# Mutating a helical minibinder against a Lactobacillaceae phage protein

The binder covers a surface of a Lactobacillaceae phage protein that runs from helices rich in nonpolar and aromatic side chains to neighbouring strands and loops. It is a 69-residue minibinder that lays two helices against this surface.

Target sequence: MSKSEIFKKAWVLAKAGAVRFGGSSKDYFAASLKIVYAIPATFVLDVASSNHKPAWCARITGLDKRYGFKREFVNGGNGHWELADGVYNWGRGSKREYLIVSNGNAHVVYDDDVKLMFA

Starting binder: PRRSKREILLELLELILELYSEQFRRLKERVAGSPRLQAAIDRIAPDAFRRIRAVVEREIEEDERERRQ

This is the structural model for those sequences.
Amino acid sequence: MSKSEIFKKAWVLAKAGAVRFGGSSKDYFAASLKIVYAIPATFVLDVASSNHKPAWCARITGLDKRYGFKREFVNGGNGHWELADGVYNWGRGSKREYLIVSNGNAHVVYDDDVKLMFA
Amino acid sequence: PRRSKREILLELLELILELYSEQFRRLKERVAGSPRLQAAIDRIAPDAFRRIRAVVEREIEEDERERRQ
């Protein structure tokens, strides 16, 4: 996450704190900045990958009437990707999984679940 | 009257947990037809809450350690 994005999120959180608890956004900004800076923005997917059985990872960007899902391959990685918030599909050989990534946490889901999320 | 950094951090923790809880609630409503996906979301939420609480507690401890010096 860029420094600009961190500052922007910290101000959003600080304004919300002032609305919720009183005071001014300035009362909350330094603490908000520490929290936003310390929360991981990405989930690290780290799996086996080789020239014989290469791993791949793609971000799901929508539904596709002909191909099921719209996919954009994630740059990087040789089995290592740092995934921002989103829904992903990754595989190696016969292994296939879908993941929901939110605030650096990931959970395995299935194709019918992903269709519900994008419906 | 000036509020302590501890008080401000704990208020922000409460706010973030409320916001995440509402976010997860809305996501579960969107997928009400899938008990499996609802269960998956329920597994993600406690881990997210635990991580955020740990971050805030660490920042409080660091602030209080510096004040004792």
């Amino acid at each position: 996450m860029s420094k600009s994005e961190i500052f922007k999120k910290a101000w959003v959180l600080a304004k919300a704190g002032a609305v919720r608890f009183g005071g001014s956004s300035k009362d909350y900004f330094a603490a908000s900045l520490k929290i936003v800076y310390a929360i991981p923005a990405t989930f690290v997917l780290d799996v086996a990958s080789s020239n014989h059985k290469p791993a791949w990872c793609a971000r799901i960007t929508g539904l596709d009437k002909r191909y099921g899902f719209k996919r954009e391959f994630v740059n990087g990685g040789n089995g290592h990707w740092e995934l921002a918030d989103g829904v992903y599909n990754w595989g190696r050989g016969s292994k296939r999984e879908y993941l929901i990534v939110s605030n650096g946490n990931a959970h395995v889901v299935y194709d019918d679940d992903v269709k519900l999320m994008f419906a | 009257p000036r509020r302590s950094k501890r008080e401000i951090l704990l208020e922000l923790l409460e706010l973030i947990l409320e916001l995440y809880s509402e976010q997860f609630r809305r996501l579960k409503e969107r997928v009400a037809g899938s008990p499996r996906l609802q269960a998956a979301i329920d597994r993600i939420a406690p881990d997210a809450f635990r991580r955020i609480r740990a971050v805030v507690e660490r920042e409080i401890e660091e602030d209080e350690r510096e004040r004792r010096q």

All structures and binding effects described here are predicted, and none is measured. Each candidate is made from the running best and compared with it, and mutated positions always belong to the binder.

## 1. Glu11→Ile

With Glu11→Ile, computed binding goes down. In the binder's first helix, Glu11 rests against target Phe21 and hydrogen-bonds to target Tyr28. Isoleucine touches both rings but cannot form that bond, and binder Glu14 loses contact with Phe21. This site may suit a flexible, polar side chain better than a branched, nonpolar one.

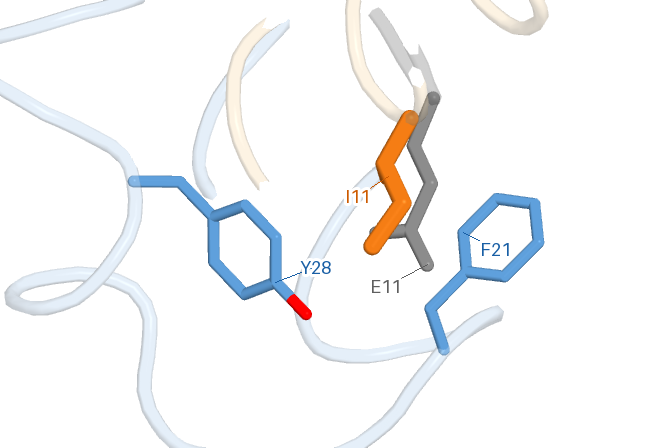
Glu11→Ile beside target Phe21 and Tyr28, with the old side chain gray, the new one orange and target residues blue. Each close-up shows one of several predicted models, with close polar atoms joined by dashes; the text goes by what most predictions agree on, which may be fewer bonds.

## 2. Leu37→Met

Leu37→Met makes the candidate more likely to bind, by the model, and it becomes the running best. In the second helix, methionine keeps leucine's contacts with target Val109 and Asp113 and also reaches Val114. Binder Leu27 meets target Ile100 as well. The longer, unbranched side chain probably fits this largely nonpolar patch more closely.

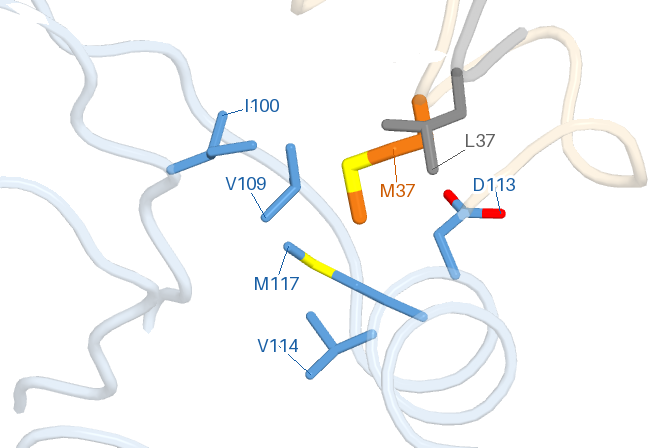
Leu37→Met with target Ile100, Val109, Asp113, Val114 and Met117.

## 3. Glu11→Lys

Glu11→Lys leaves computed binding about level, and Glu11 stays. Lysine still lies against target Phe21 but lacks the hydrogen bond to Tyr28. Neither that bond nor the negative charge appears essential, so the lost bond alone is unlikely to explain isoleucine's result.

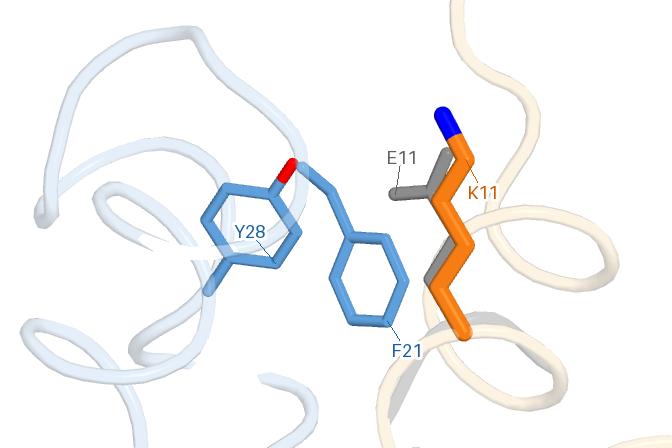
Glu11→Lys near target Phe21 and Tyr28.

## 4. Arg51→Tyr

The Arg51→Tyr candidate is about as likely to bind, by the model, and is not kept. From the second helix, Arg51 touches target Pro40 and hydrogen-bonds to Asn105 and the Gly104 backbone. Tyrosine keeps the Pro40 contact and bonds to the backbone of target Ala38 instead, apparently an even exchange.

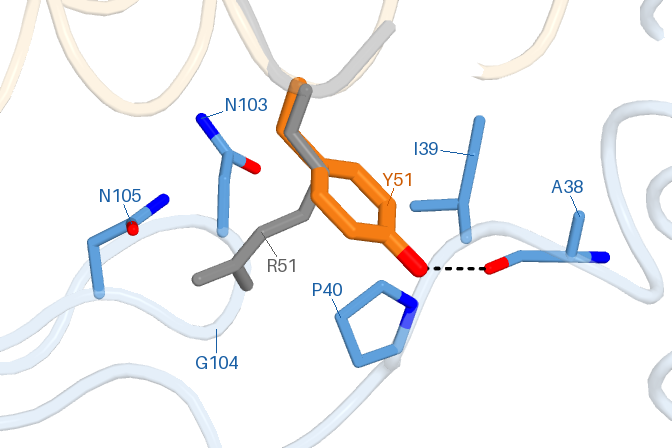
Arg51→Tyr with target Ala38, Ile39, Pro40, Asn103, Gly104 and Asn105.

## 5. Leu15→Tyr

After Leu15→Tyr, computed binding holds steady, so leucine remains. This first-helix position sits against target Leu13 and Ala16, and tyrosine adds contact with Phe21. The site seems to have room for a ring without rewarding it.

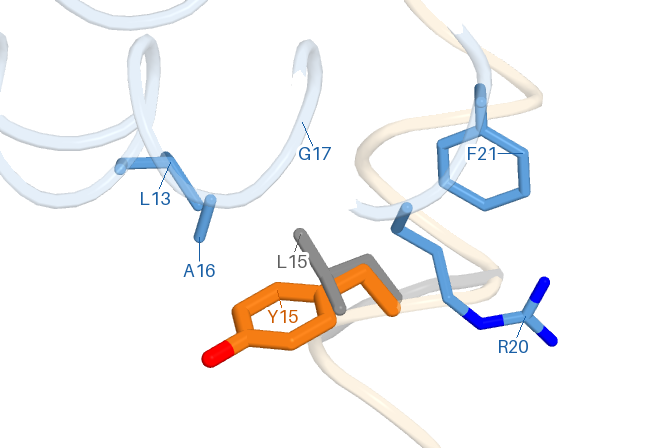
Leu15→Tyr with target Leu13, Ala16, Gly17, Arg20 and Phe21.

## 6. Ala40→Leu/Ile41→Leu

Ala40→Leu/Ile41→Leu produces no clear change in computed binding and is set aside. In the second helix, Leu40 lies on target His107 as alanine does, while Leu41 gives up isoleucine's contact with target Ile100. Binder Leu27 and Val31 gain contacts with target Met117 and Leu116, respectively, but contacts with target Asn103 are lost. These shifts may cancel.

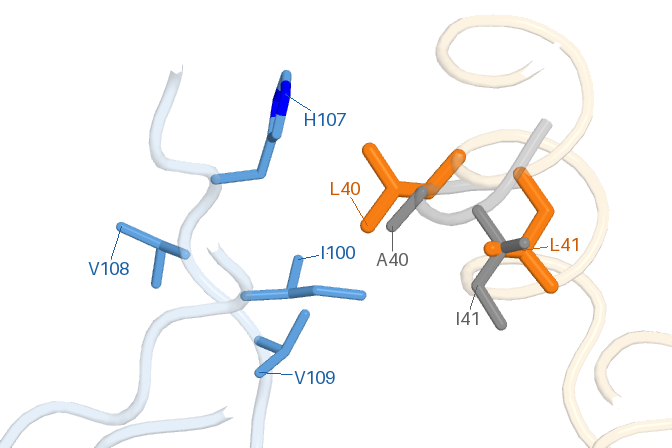
Ala40→Leu/Ile41→Leu with target Ile100, His107, Val108 and Val109.

## 7. Leu12→Pro/Leu27→Asn

Computed binding goes down sharply with Leu12→Pro/Leu27→Asn, and the binder has no reliably predicted placement. In the running best, Leu12 nestles among target Leu13, Tyr28, Ala31, Ser32 and Ile35, and Leu27 touches target Ile100. Proline could disrupt the first helix, and asparagine puts a polar group at a nonpolar contact. Either or both may be responsible.

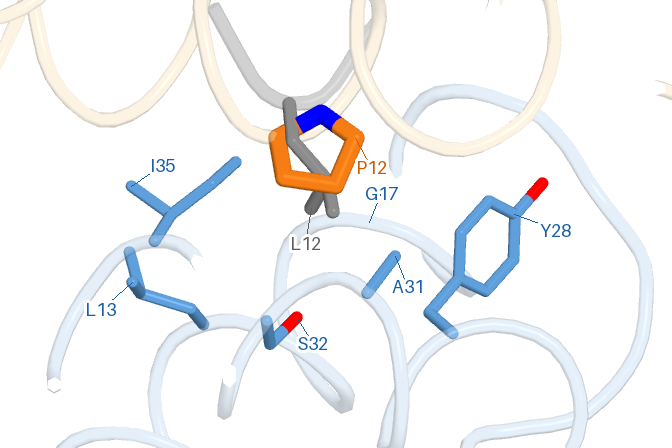
Leu12→Pro with target Leu13, Gly17, Tyr28, Ala31, Ser32 and Ile35.

## 8. Tyr20→Gly/Ala48→Leu

Tyr20→Gly/Ala48→Leu is less likely to bind, by the model. Glycine removes the first helix's Tyr20 contact with target Asn103 and tends to weaken helices. On the second helix, Ala48 only grazes target Asn103 and Asn105, whereas leucine presses against Asn103. This candidate cannot separate the two effects.

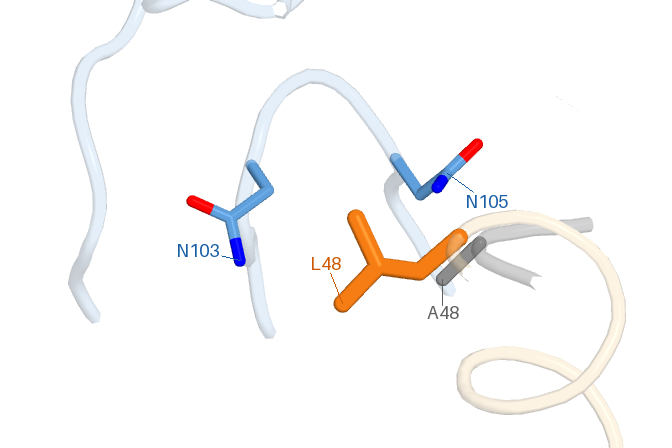
Ala48→Leu beside target Asn103 and Asn105.

## 9. Ala48→Leu

With Ala48→Leu alone, computed binding also goes down. Leucine again meets target Asn103, while binder Leu9 and Ile16 lose contact with target Ile35. Bulk against this polar loop may shift the binder away from its nonpolar contacts. The mutation could account for the previous result, leaving glycine's share uncertain.

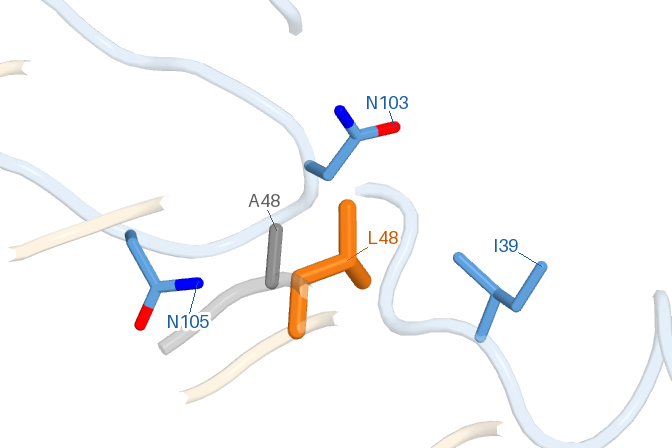
Ala48→Leu with target Ile39, Asn103 and Asn105.

## 10. Arg36→Lys

Arg36→Lys makes the candidate less likely to bind, by the model. Near the start of the second helix, Arg36 lies against target Tyr110 and forms a salt bridge with Asp113. Lysine keeps the charge but holds no stable contact, suggesting that arginine's reach and flat guanidinium group matter here.

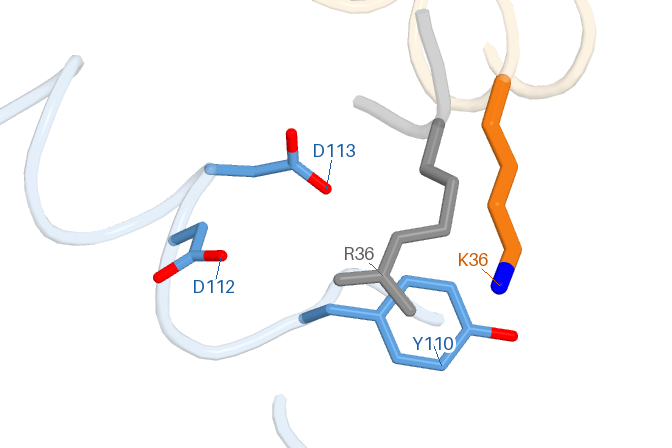
Arg36→Lys with target Tyr110, Asp112 and Asp113.

## 11. Glu18→Lys/Phe24→Arg

For Glu18→Lys/Phe24→Arg, computed binding goes down steeply, and no dependable binding arrangement emerges. Lysine replaces a salt-bridge partner of target Arg20 with a like charge. Phe24, also in the first helix, only brushes target Ser102 and Asn103, but may support the binder's own fold. Repulsion and disturbed folding are both plausible, and neither is isolated.

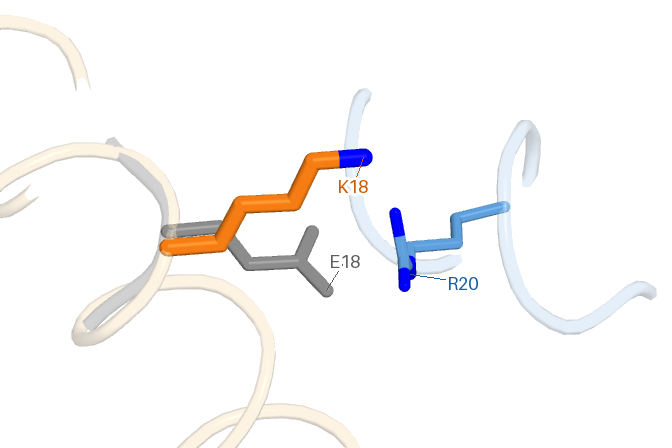
Glu18→Lys beside target Arg20.

## 12. Ile16→Leu/Ala40→Ile

With Ile16→Leu/Ala40→Ile, computed binding goes up, and both mutations join Met37 in the running best. Leu16 keeps isoleucine's contacts with target Leu13 and Ile35, and Ile40 brings a larger nonpolar side chain to target His107. Nearby, binder Arg30 gains a hydrogen bond to the target's Ala119 backbone, and Leu27 and Val31 meet target Met117 and Leu116.

A closer fit may explain the gain, although the Leu27 and Val31 contacts also appear in candidate 6 without benefit. Neither mutation can be credited alone.

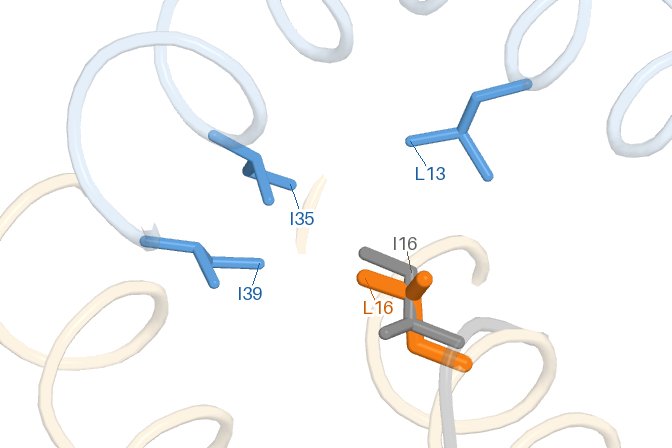
Ile16→Leu with target Leu13, Ile35 and Ile39.

## 13. Leu12→Arg/Val31→Ala

Leu12→Arg/Val31→Ala is far less likely to bind, by the model, which cannot place it with confidence. Arginine brings a charge to the mostly nonpolar pocket around target Leu13, Tyr28 and Ile35. Alanine shortens the first-helix side chain that touches target Leu116 and Met117. Both candidates that replace Leu12 fare badly, which suggests it is an anchor, though each carries a second mutation.

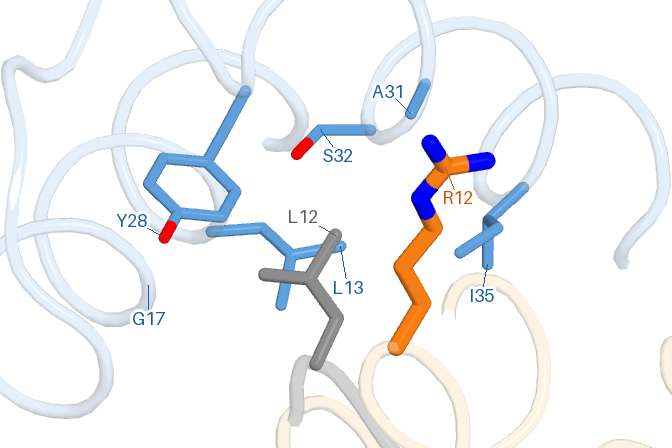
Leu12→Arg with target Leu13, Gly17, Tyr28, Ala31, Ser32 and Ile35.

## 14. Glu18→Ala/Arg30→Leu

Computed binding goes down with Glu18→Ala/Arg30→Leu. Alanine cannot form the salt bridge to target Arg20. Late in the first helix, Arg30 rests on target Leu116 and Met117 and hydrogen-bonds to the Met117 and Ala119 backbone, whereas leucine hardly reaches this surface. Either loss could explain the decline.

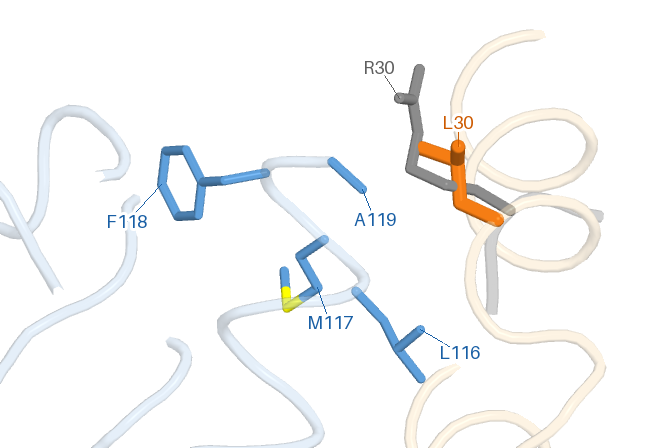
Arg30→Leu with target Leu116, Met117, Phe118 and Ala119.

## 15. Leu15→Ile/Arg51→Thr

Leu15→Ile/Arg51→Thr yields a candidate less likely to bind, by the model. Ile15 keeps leucine's contacts with target Ala16 and Phe21 and adds Leu13 and Gly17. Arg51, which in the running best hydrogen-bonds to the backbone of target Ala38, Ile39 and Pro40, gives way to a threonine that merely touches Pro40. Those lost bonds are a plausible cause, but isoleucine's lower helix propensity may also contribute.

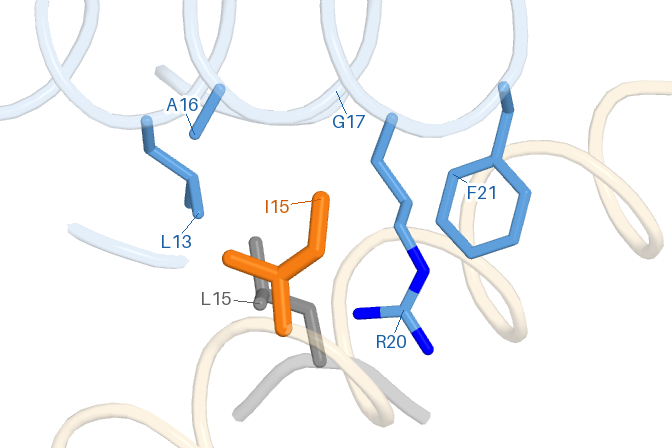
Leu15→Ile with target Leu13, Ala16, Gly17, Arg20 and Phe21.

## 16. Arg30→Lys

Arg30→Lys leaves computed binding essentially unchanged, and arginine stays. Lysine preserves the hydrogen bond to the target's Met117 backbone but loses the Ala119 bond and the packing against Leu116 and Met117. A long, positively charged hydrogen-bond donor may be enough here.

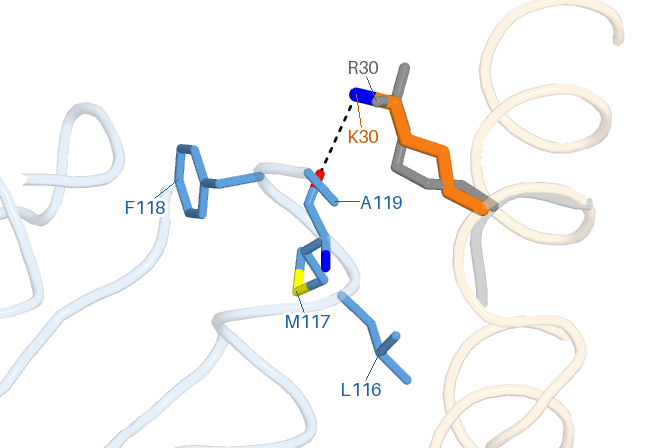
Arg30→Lys with target Leu116, Met117, Phe118 and Ala119.

## The best design and what the target favors

The overall best is candidate 12, carrying Ile16→Leu/Leu37→Met/Ala40→Ile. By the model, it is far more likely to bind than the starting design, and its interface is predicted with confidence.

Final binder: PRRSKREILLELLELLLELYSEQFRRLKERVAGSPRMQAIIDRIAPDAFRRIRAVVEREIEEDERERRQ

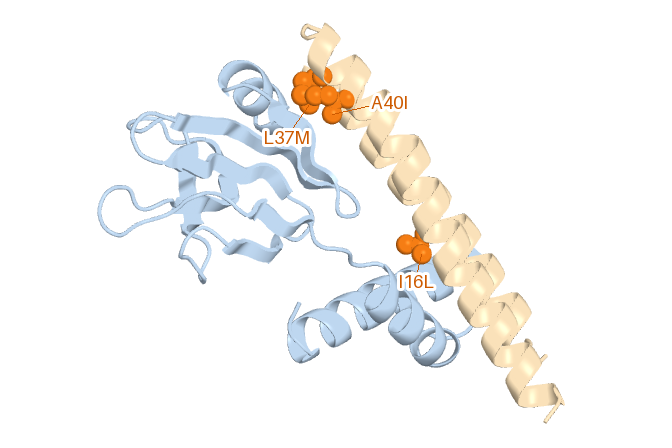
The whole final complex, with the target pale blue, the binder pale orange and side chains that differ from the start as orange spheres.

The predictions favor nonpolar side chains on two target patches. Binder Leu12, flanked by Leu9, Leu15 and Leu16, covers the helical patch around target Leu13, Phe21, Tyr28 and Ile35. Binder Met37, with Leu27, Val31 and Ile40, covers the patch around target Ile100, His107, Val109 and Met117. Only Met37 improves computed binding on its own, while Leu16 and Ile40 are supported as a pair.

Around these patches, the predictions favor arginine at binder position 36 for target Asp113, and probably glutamate at 18 for target Arg20. Long side chains able to hydrogen-bond to the target backbone suit position 30 (arginine or lysine) and position 51 (arginine or tyrosine). Position 11 accepts glutamate or lysine, and position 48 does better with small alanine.

They argue against isoleucine at binder position 11, lysine at 36 and leucine at 48. Proline or arginine at 12, loss of the acid at 18, leucine at 30 and threonine at 51 also look unfavorable, though that evidence comes only from paired mutations.